Target, a STAS/SEC14 domain-containing protein from Hymenobacter (possibly one domain of it): MPASPAESLAITYEAEEEVLVGRWRRNHSDPDLPEVFELLVEAALKAGHCRFWLLDLRERTWHPPTFQKWFDNLLSQQVVQVLGRPVFLACVATEQNRADIESIATQVRLRQQAQEEFYPYFFNNEGAARDWLLYHRQQEKA

Starting binder, a nanobody: QVQLVESGGGLVQAEGSLRLSCLVSGDGFIFGFLGWYRQAPGKQREFVARIFGNGSTSYADSVRGRFTISKDNSKKTLYLQMGSLQPEDTAVYYCRLLAPDIYWGQGTQVTVSS

The site is mostly helical. One stretch of the target presents acidic Glu35, Glu38 and Glu42 among nonpolar Pro34, Phe37, Val41 and Leu45. Another supplies Leu74, Leu75, Gln78, Val79, Gln81 and Val82, and loops add Asp32, His49 and Asp72. Numbering is sequential along each chain, with no antibody scheme.

All structures here are computed, so every effect on binding is a prediction rather than a measurement. Each round makes substitutions in the nanobody and compares the result with the reference, the best design so far.

## Round 1: positions 58 and 98

The binder's Ser58, in CDR2, hydrogen-bonds to target Glu35, and its Leu98, in CDR3, rests against target Glu42 and Leu45. Is binding better after p.Ser58Asp and p.Leu98Met, or not?

Prediction: Not. It is far worse, and no reliable binding arrangement emerges. Aspartate may repel Glu35, and flexible methionine may fit less snugly than leucine, but their effects cannot be separated.

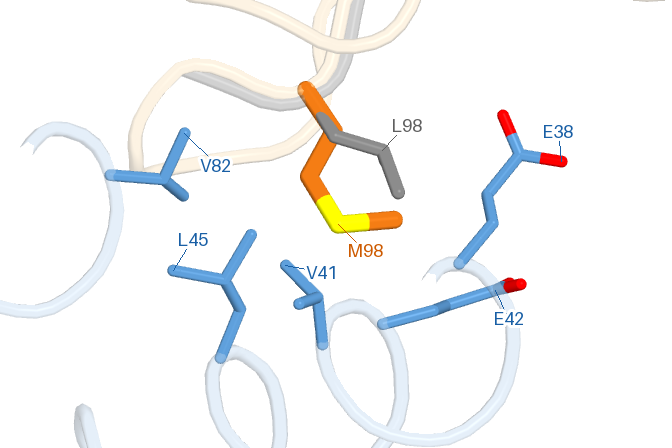
The p.Leu98Met variant overlaid on the earlier pose near target Glu42 and Leu45, with the old side chain gray, the new one orange and target residues blue. The close-ups each come from a single predicted structure, whose polar contacts are dashed; a bond that most other predictions lack is treated as absent in the text.

## Round 2: positions 31 and 56

In CDR1, Phe31 lies against target Gln81 and Val82 while its backbone hydrogen-bonds to Gln78. Ser56, in CDR2, only grazes target Pro34. What is the expected binding outcome of p.Phe31Ser with p.Ser56Thr?

Prediction: Probably greatly diminished binding, with no dependable model of the complex. Serine could still make the backbone bond but covers little surface, so losing the ring is the likelier cause.

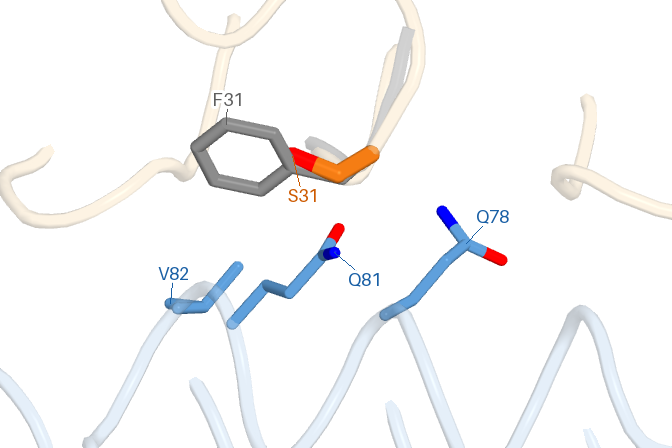
The p.Phe31Ser variant overlaid on the earlier pose, beside target Gln78, Gln81 and Val82.

## Round 3: position 33

CDR1's Phe33 nestles among target Glu38, Val41, Gln78, Val79 and Val82. True or false: the p.Phe33His variant binds less tightly than the reference.

Prediction: True, much less tightly, and its placement is uncertain. Histidine is aromatic but smaller and more polar, and the target's valines probably offer its nitrogens no hydrogen-bond partners.

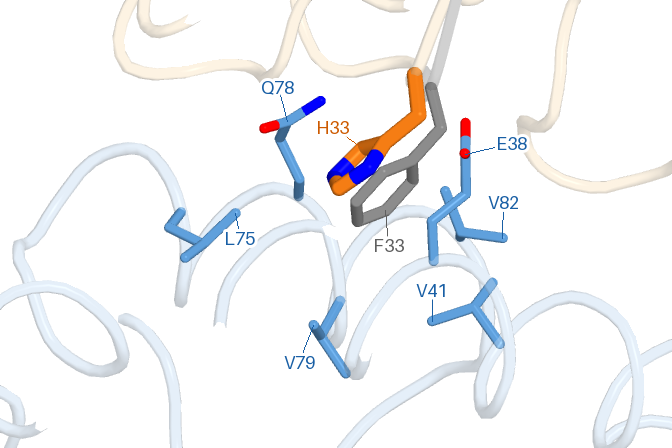
The p.Phe33His variant overlaid on the earlier pose, among target Val41, Gln78, Val79 and Val82.

## Round 4: position 52

CDR2's Phe52 contacts target Pro34, Glu35 and Leu75. Does binding survive p.Phe52Lys intact?

Prediction: No, it weakens sharply, leaving no credible pose. Although target acids are close, this position probably needs a nonpolar group against Pro34 and Leu75, where burying a charge would be costly.

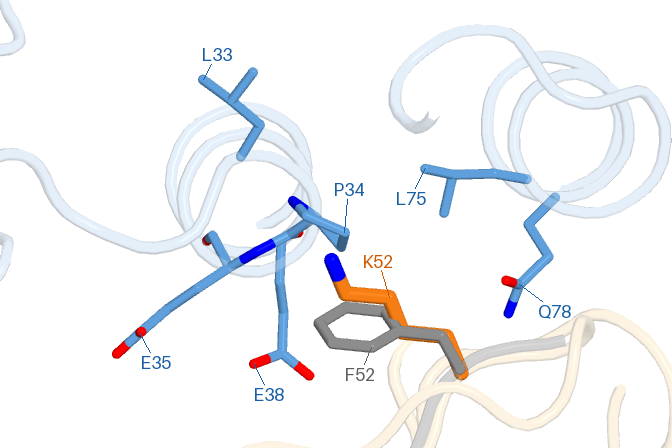
The p.Phe52Lys variant overlaid on the earlier pose, near target Pro34, Glu35 and Leu75.

## Round 5: positions 52 and 53

Next to Phe52 and its contacts with target Pro34, Glu35 and Leu75, the binder's Gly53 makes a backbone hydrogen bond to target Gln78. Does p.Phe52Leu with p.Gly53Ala compromise binding?

Prediction: No, it is an improvement, and this design becomes the reference. Leu52 leans only on Pro34, while Ala53 keeps the backbone bond and adds packing against Gln78.

Nearby contacts shift. The binder's framework Tyr37 gains a hydrogen bond to target Glu38, and its Arg50 now lies against Pro34. Target Glu35 loses its salt bridge with Arg50 and its hydrogen bond with Ser58, and binder Asn54 releases target Asp72. A smaller residue at 52 and an added methyl at 53 may seat the loop better, though neither can be credited alone.

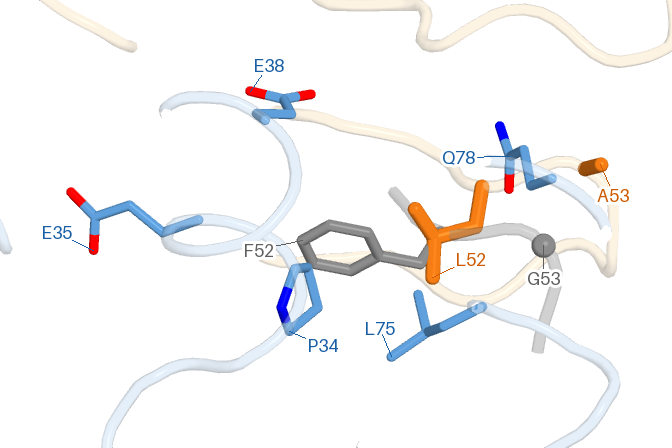
The p.Phe52Leu and p.Gly53Ala substitutions beside target Pro34, Leu75 and Gln78.

## Round 6: positions 98 and 100

The binder's Leu98 meets target Glu42 and Leu45, and the backbone of its Pro100 hydrogen-bonds to target His49. Is binding better after p.Leu98Phe and p.Pro100Ser, or not?

Prediction: Not. It is much worse, and the complex cannot be modelled with confidence. The ring may crowd the target helix, or losing proline may loosen CDR3.

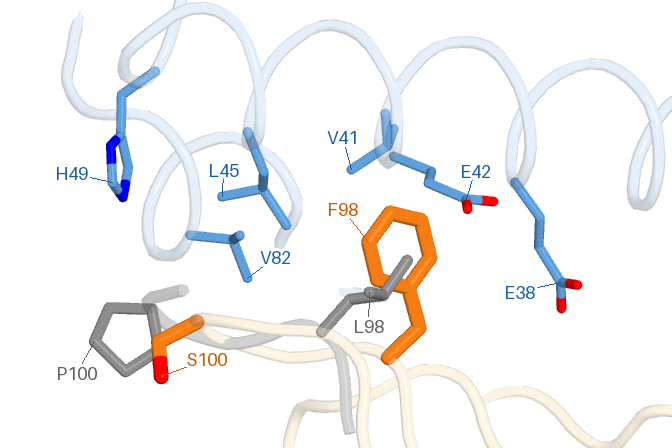
The p.Leu98Phe and p.Pro100Ser substitutions near target Glu42, Leu45 and His49.

## Round 7: position 33

The binder's Phe33 still sits among target Glu38, Val41, Gln78, Val79 and Val82. What is the expected binding outcome of p.Phe33Thr?

Prediction: Probably severely diminished binding, without a trustworthy pose. Short, partly polar threonine would likely leave this largely nonpolar pocket unfilled.

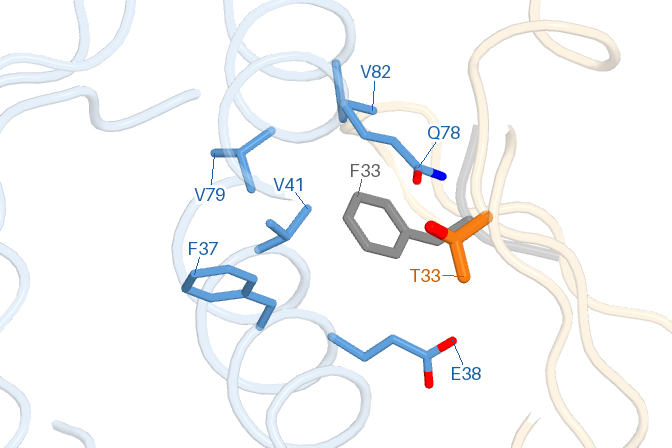
The p.Phe33Thr variant overlaid on the earlier pose, among target Phe37, Val41, Val79 and Val82.

## Round 8: position 31

The binder's Phe31 now rests on target Gln81 and retains its backbone bond to Gln78. True or false: the p.Phe31Asn variant binds less tightly than the reference.

Prediction: True, far less tightly, with no convincing placement. An amide might seem a good partner for glutamine, but this single substitution suggests that the broad nonpolar ring matters more.

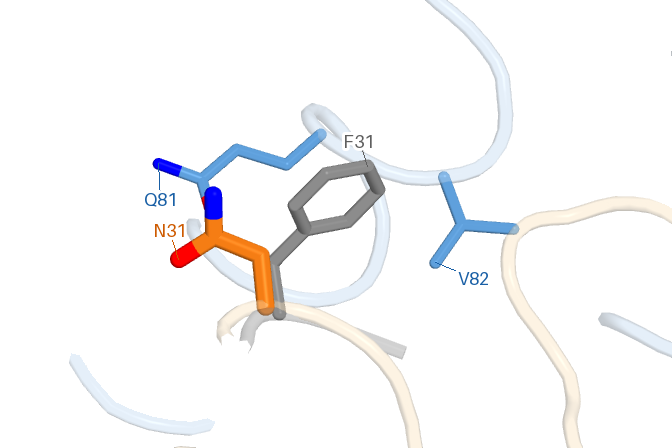
The p.Phe31Asn variant overlaid on the earlier pose, beside target Gln81 and Val82.

## Round 9: positions 33 and 52

The binder's Phe33 fills the pocket around target Val41, Val79 and Val82, and its Leu52 touches target Pro34. Does binding survive p.Phe33Leu and p.Leu52Met intact?

Prediction: No, it weakens greatly, and the binder's position becomes unclear. Both replacements are nonpolar, so shape may be the problem: leucine lacks the flat ring, and methionine lacks leucine's branch. Either could be responsible.

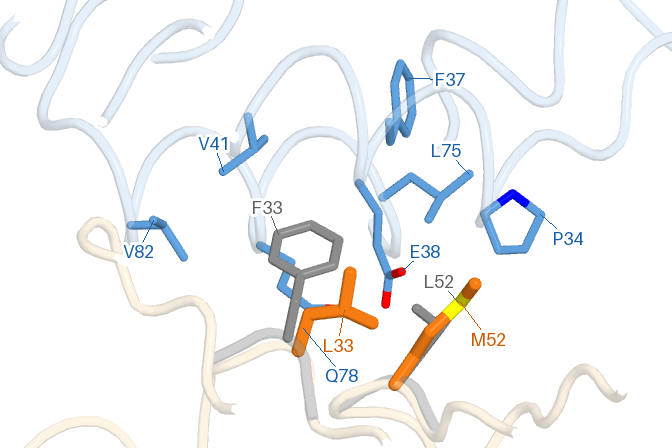
The p.Phe33Leu and p.Leu52Met variant overlaid on the earlier pose, near target Pro34, Val41 and Val82.

## Round 10: positions 31 and 50

The binder's Phe31 engages target Gln78 and Gln81. CDR2's Arg50 forms salt bridges with target Asp32 and Glu38 and lies along Pro34, Glu35 and Glu38. Does p.Phe31Ala with p.Arg50Met compromise binding?

Prediction: Yes, badly. The nanobody docks differently, with Ala31 on target Pro34 and Met50 on target Gln78 and Val82. Removing both a ring and a positive charge probably leaves too little to hold the original orientation.

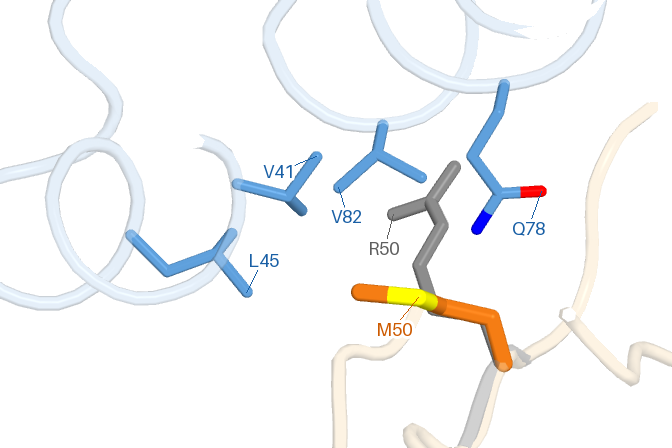
The p.Arg50Met substitution, with the old binder overlaid on the new pose, near target Gln78 and Val82.

## Round 11: positions 33 and 58

The binder's Phe33 occupies its valine-lined pocket, while its Ser58 only brushes target Asp32 and Pro34. Is binding better after p.Phe33Leu and p.Ser58Phe, or not?

Prediction: Not. It is far worse, with no reliable pose. Sharing Leu33 with round 9 casts suspicion on that substitution, although a bulky ring at 58 could also interfere.

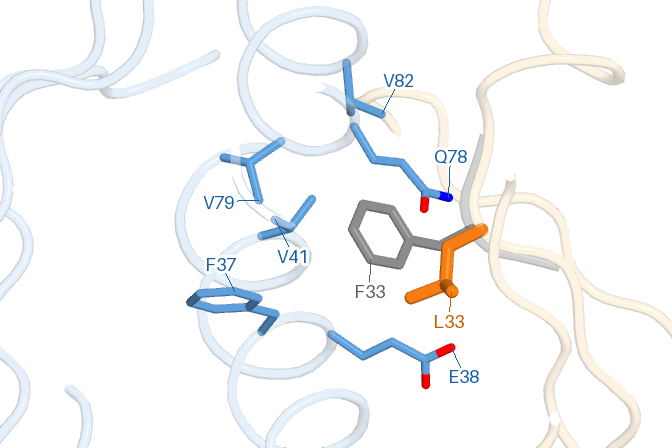
The p.Phe33Leu variant overlaid on the earlier pose, among target Phe37, Val41, Val79 and Val82.

## Round 12: positions 50 and 96

The binder's Arg50 pairs with target Asp32 and Glu38, and CDR3's Arg96 pairs with target Glu38 and Glu42. What is the expected binding outcome of p.Arg50Gln with p.Arg96Lys?

Prediction: Probably much diminished binding, and no arrangement is well supported. Glutamine cannot form a salt bridge. Lysine keeps the charge but lacks arginine's broad guanidinium group, which may be needed to span neighboring acids. The pair does not reveal which loss matters more.

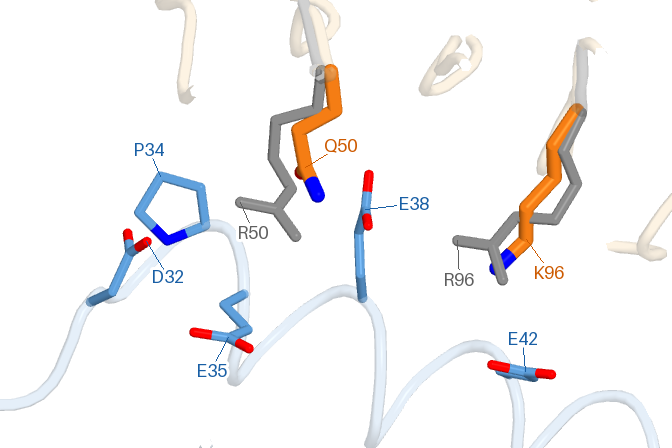
The p.Arg50Gln and p.Arg96Lys variant overlaid on the earlier pose, facing target Asp32, Glu38 and Glu42.

## Round 13: position 53

The binder's Ala53 meets target Gln78 through both packing and a backbone hydrogen bond. True or false: the p.Ala53Val variant binds less tightly than the reference.

Prediction: False; it binds more tightly and becomes the reference. Val53 keeps the Gln78 contacts and reaches target Leu74 and Leu75, while binder Asn54 also settles against Leu75. The added methyl groups probably bury nonpolar surface that alanine cannot reach, and here the gain belongs to a single substitution.

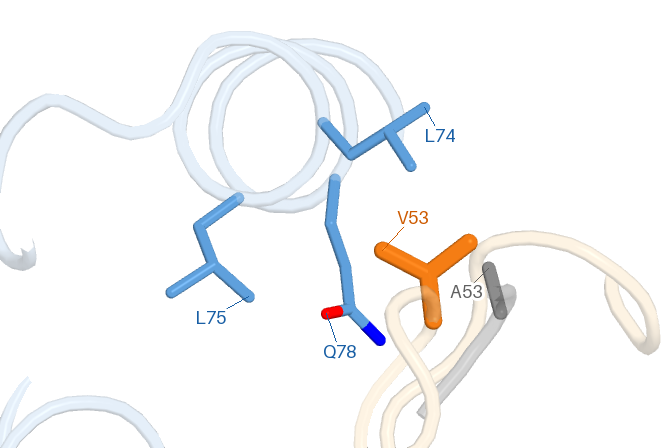
The p.Ala53Val substitution beside target Leu74, Leu75 and Gln78.

## Round 14: positions 33 and 53

The binder's Phe33 now touches target Phe37 as well as its earlier partners, and its Val53 lies against target Leu74, Leu75 and Gln78. Does binding survive p.Phe33Trp and p.Val53Leu intact?

Prediction: No, it weakens drastically, and the docking is uncertain. Both side chains grow in places that may already be full, so crowding at either is plausible.

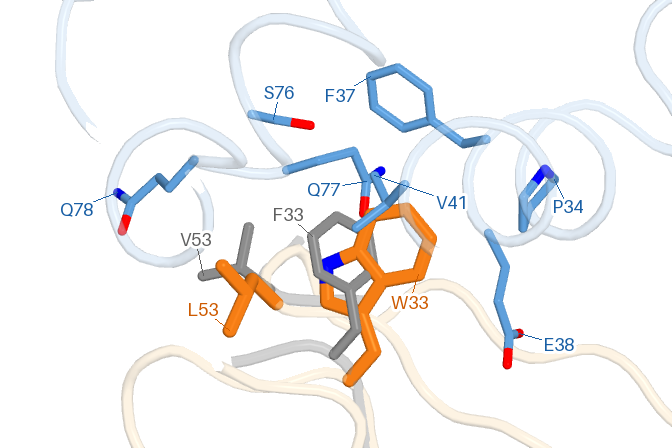
The p.Phe33Trp and p.Val53Leu substitutions near target Phe37, Val41 and Gln78.

## Round 15: positions 100 and 101

The binder's Pro100 rests on target His49 and hydrogen-bonds to it through the backbone. Its Asp101 makes only glancing contact with target Leu45 and His49. Does p.Pro100Arg with p.Asp101Ser compromise binding?

Prediction: No, it is an improvement, giving a new reference. Arg100 keeps the backbone bond but not the packing, Ser101 just skims Leu45, and binder Phe33 loses contact with target Glu38. These contacts do not explain the gain. A more positive CDR3 may suit the acidic site, and both substitutions shift the charge that way.

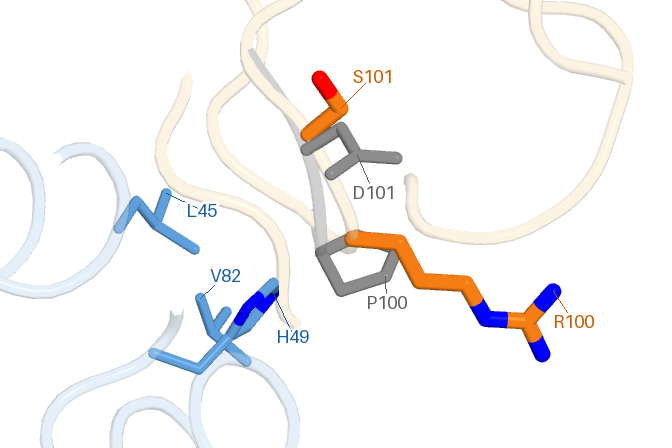
The p.Pro100Arg and p.Asp101Ser substitutions near target Leu45 and His49.

## Round 16: positions 99 and 100

The binder's Ala99 lightly touches target Leu45, His49 and Val82, and its Arg100 has the backbone bond to His49. Is binding better after p.Ala99Leu and p.Arg100Ser, or not?

Prediction: Not. It is worse. Leu99 touches the same residues just as lightly, and Ser100 preserves the bond, so the contacts offer no explanation. Lost positive charge would fit round 15, but leucine's bulk could also contribute.

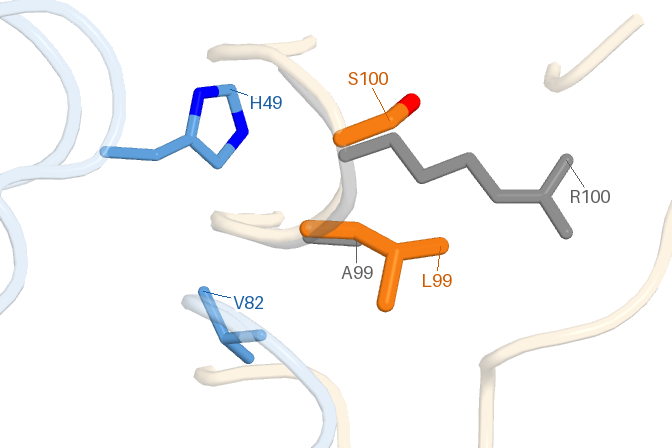
The p.Ala99Leu and p.Arg100Ser substitutions near target His49 and Val82.

## Round 17: position 98

The binder's Leu98 still lies against target Glu42 and Leu45. What is the expected binding outcome of p.Leu98Ile?

Prediction: Probably about unchanged binding, so the reference stays. Ile98 keeps Glu42 but gives up Leu45, while binder Phe33 regains target Glu38. A branched side chain of the same size seems to be tolerated.

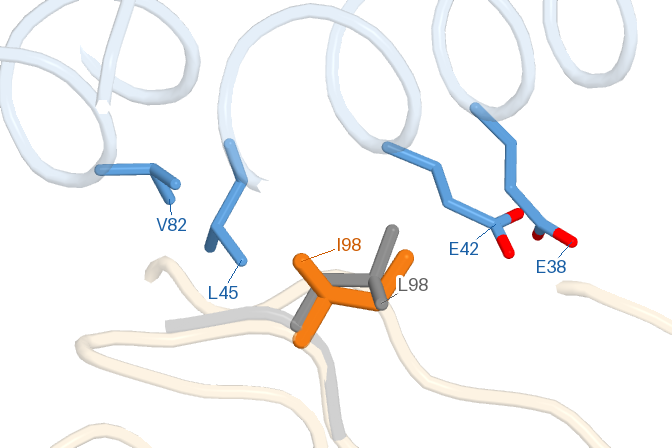
The p.Leu98Ile substitution beside target Glu42 and Leu45.

## What the target wants

The best design comes from round 15 and carries p.Phe52Leu, p.Gly53Val, p.Pro100Arg and p.Asp101Ser. It is predicted to bind far better than the starting nanobody, through a confidently modelled interface.

Final sequence: QVQLVESGGGLVQAEGSLRLSCLVSGDGFIFGFLGWYRQAPGKQREFVARILVNGSTSYADSVRGRFTISKDNSKKTLYLQMGSLQPEDTAVYYCRLLARSIYWGQGTQVTVSS

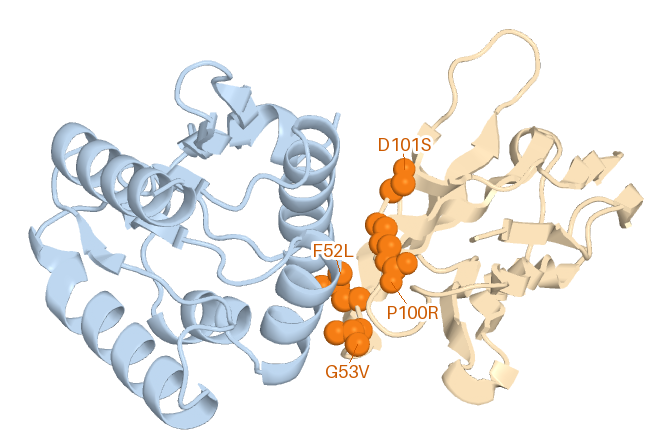
The whole final complex, with the target pale blue, the binder pale orange and the side chains that differ from the start as orange spheres.

The predictions favor keeping both CDR1 phenylalanines: Phe31 against target Gln77, Gln78 and Gln81, and Phe33 among target Phe37, Val41, Gln78 and Val82. Target Gln78 also takes backbone hydrogen bonds from binder residues 31, 32 and 53. In CDR2 they favor moderately sized, branched nonpolar residues, with Leu52 on target Pro34 and Leu75, and Val53 on target Leu74 and Leu75.

For the acidic helix, they favor the binder's Arg50 and Arg96 pairing with target Glu38, with Arg96 also reaching Glu42 and binder Tyr37 hydrogen-bonding to Glu38. Leucine or isoleucine suits position 98, and binder Ile102 covers target Leu45 and Lys46. Arg100 and Ser101 are favored as a pair, possibly for their net charge.

The predictions argue most directly against polar replacements at 31 and 33 and lysine at 52. With less certainty, because these come in paired substitutions, they also discourage leucine or tryptophan at 33, replacing Arg50 or Arg96, an acid or a ring at 58, and larger side chains at 53 and 98.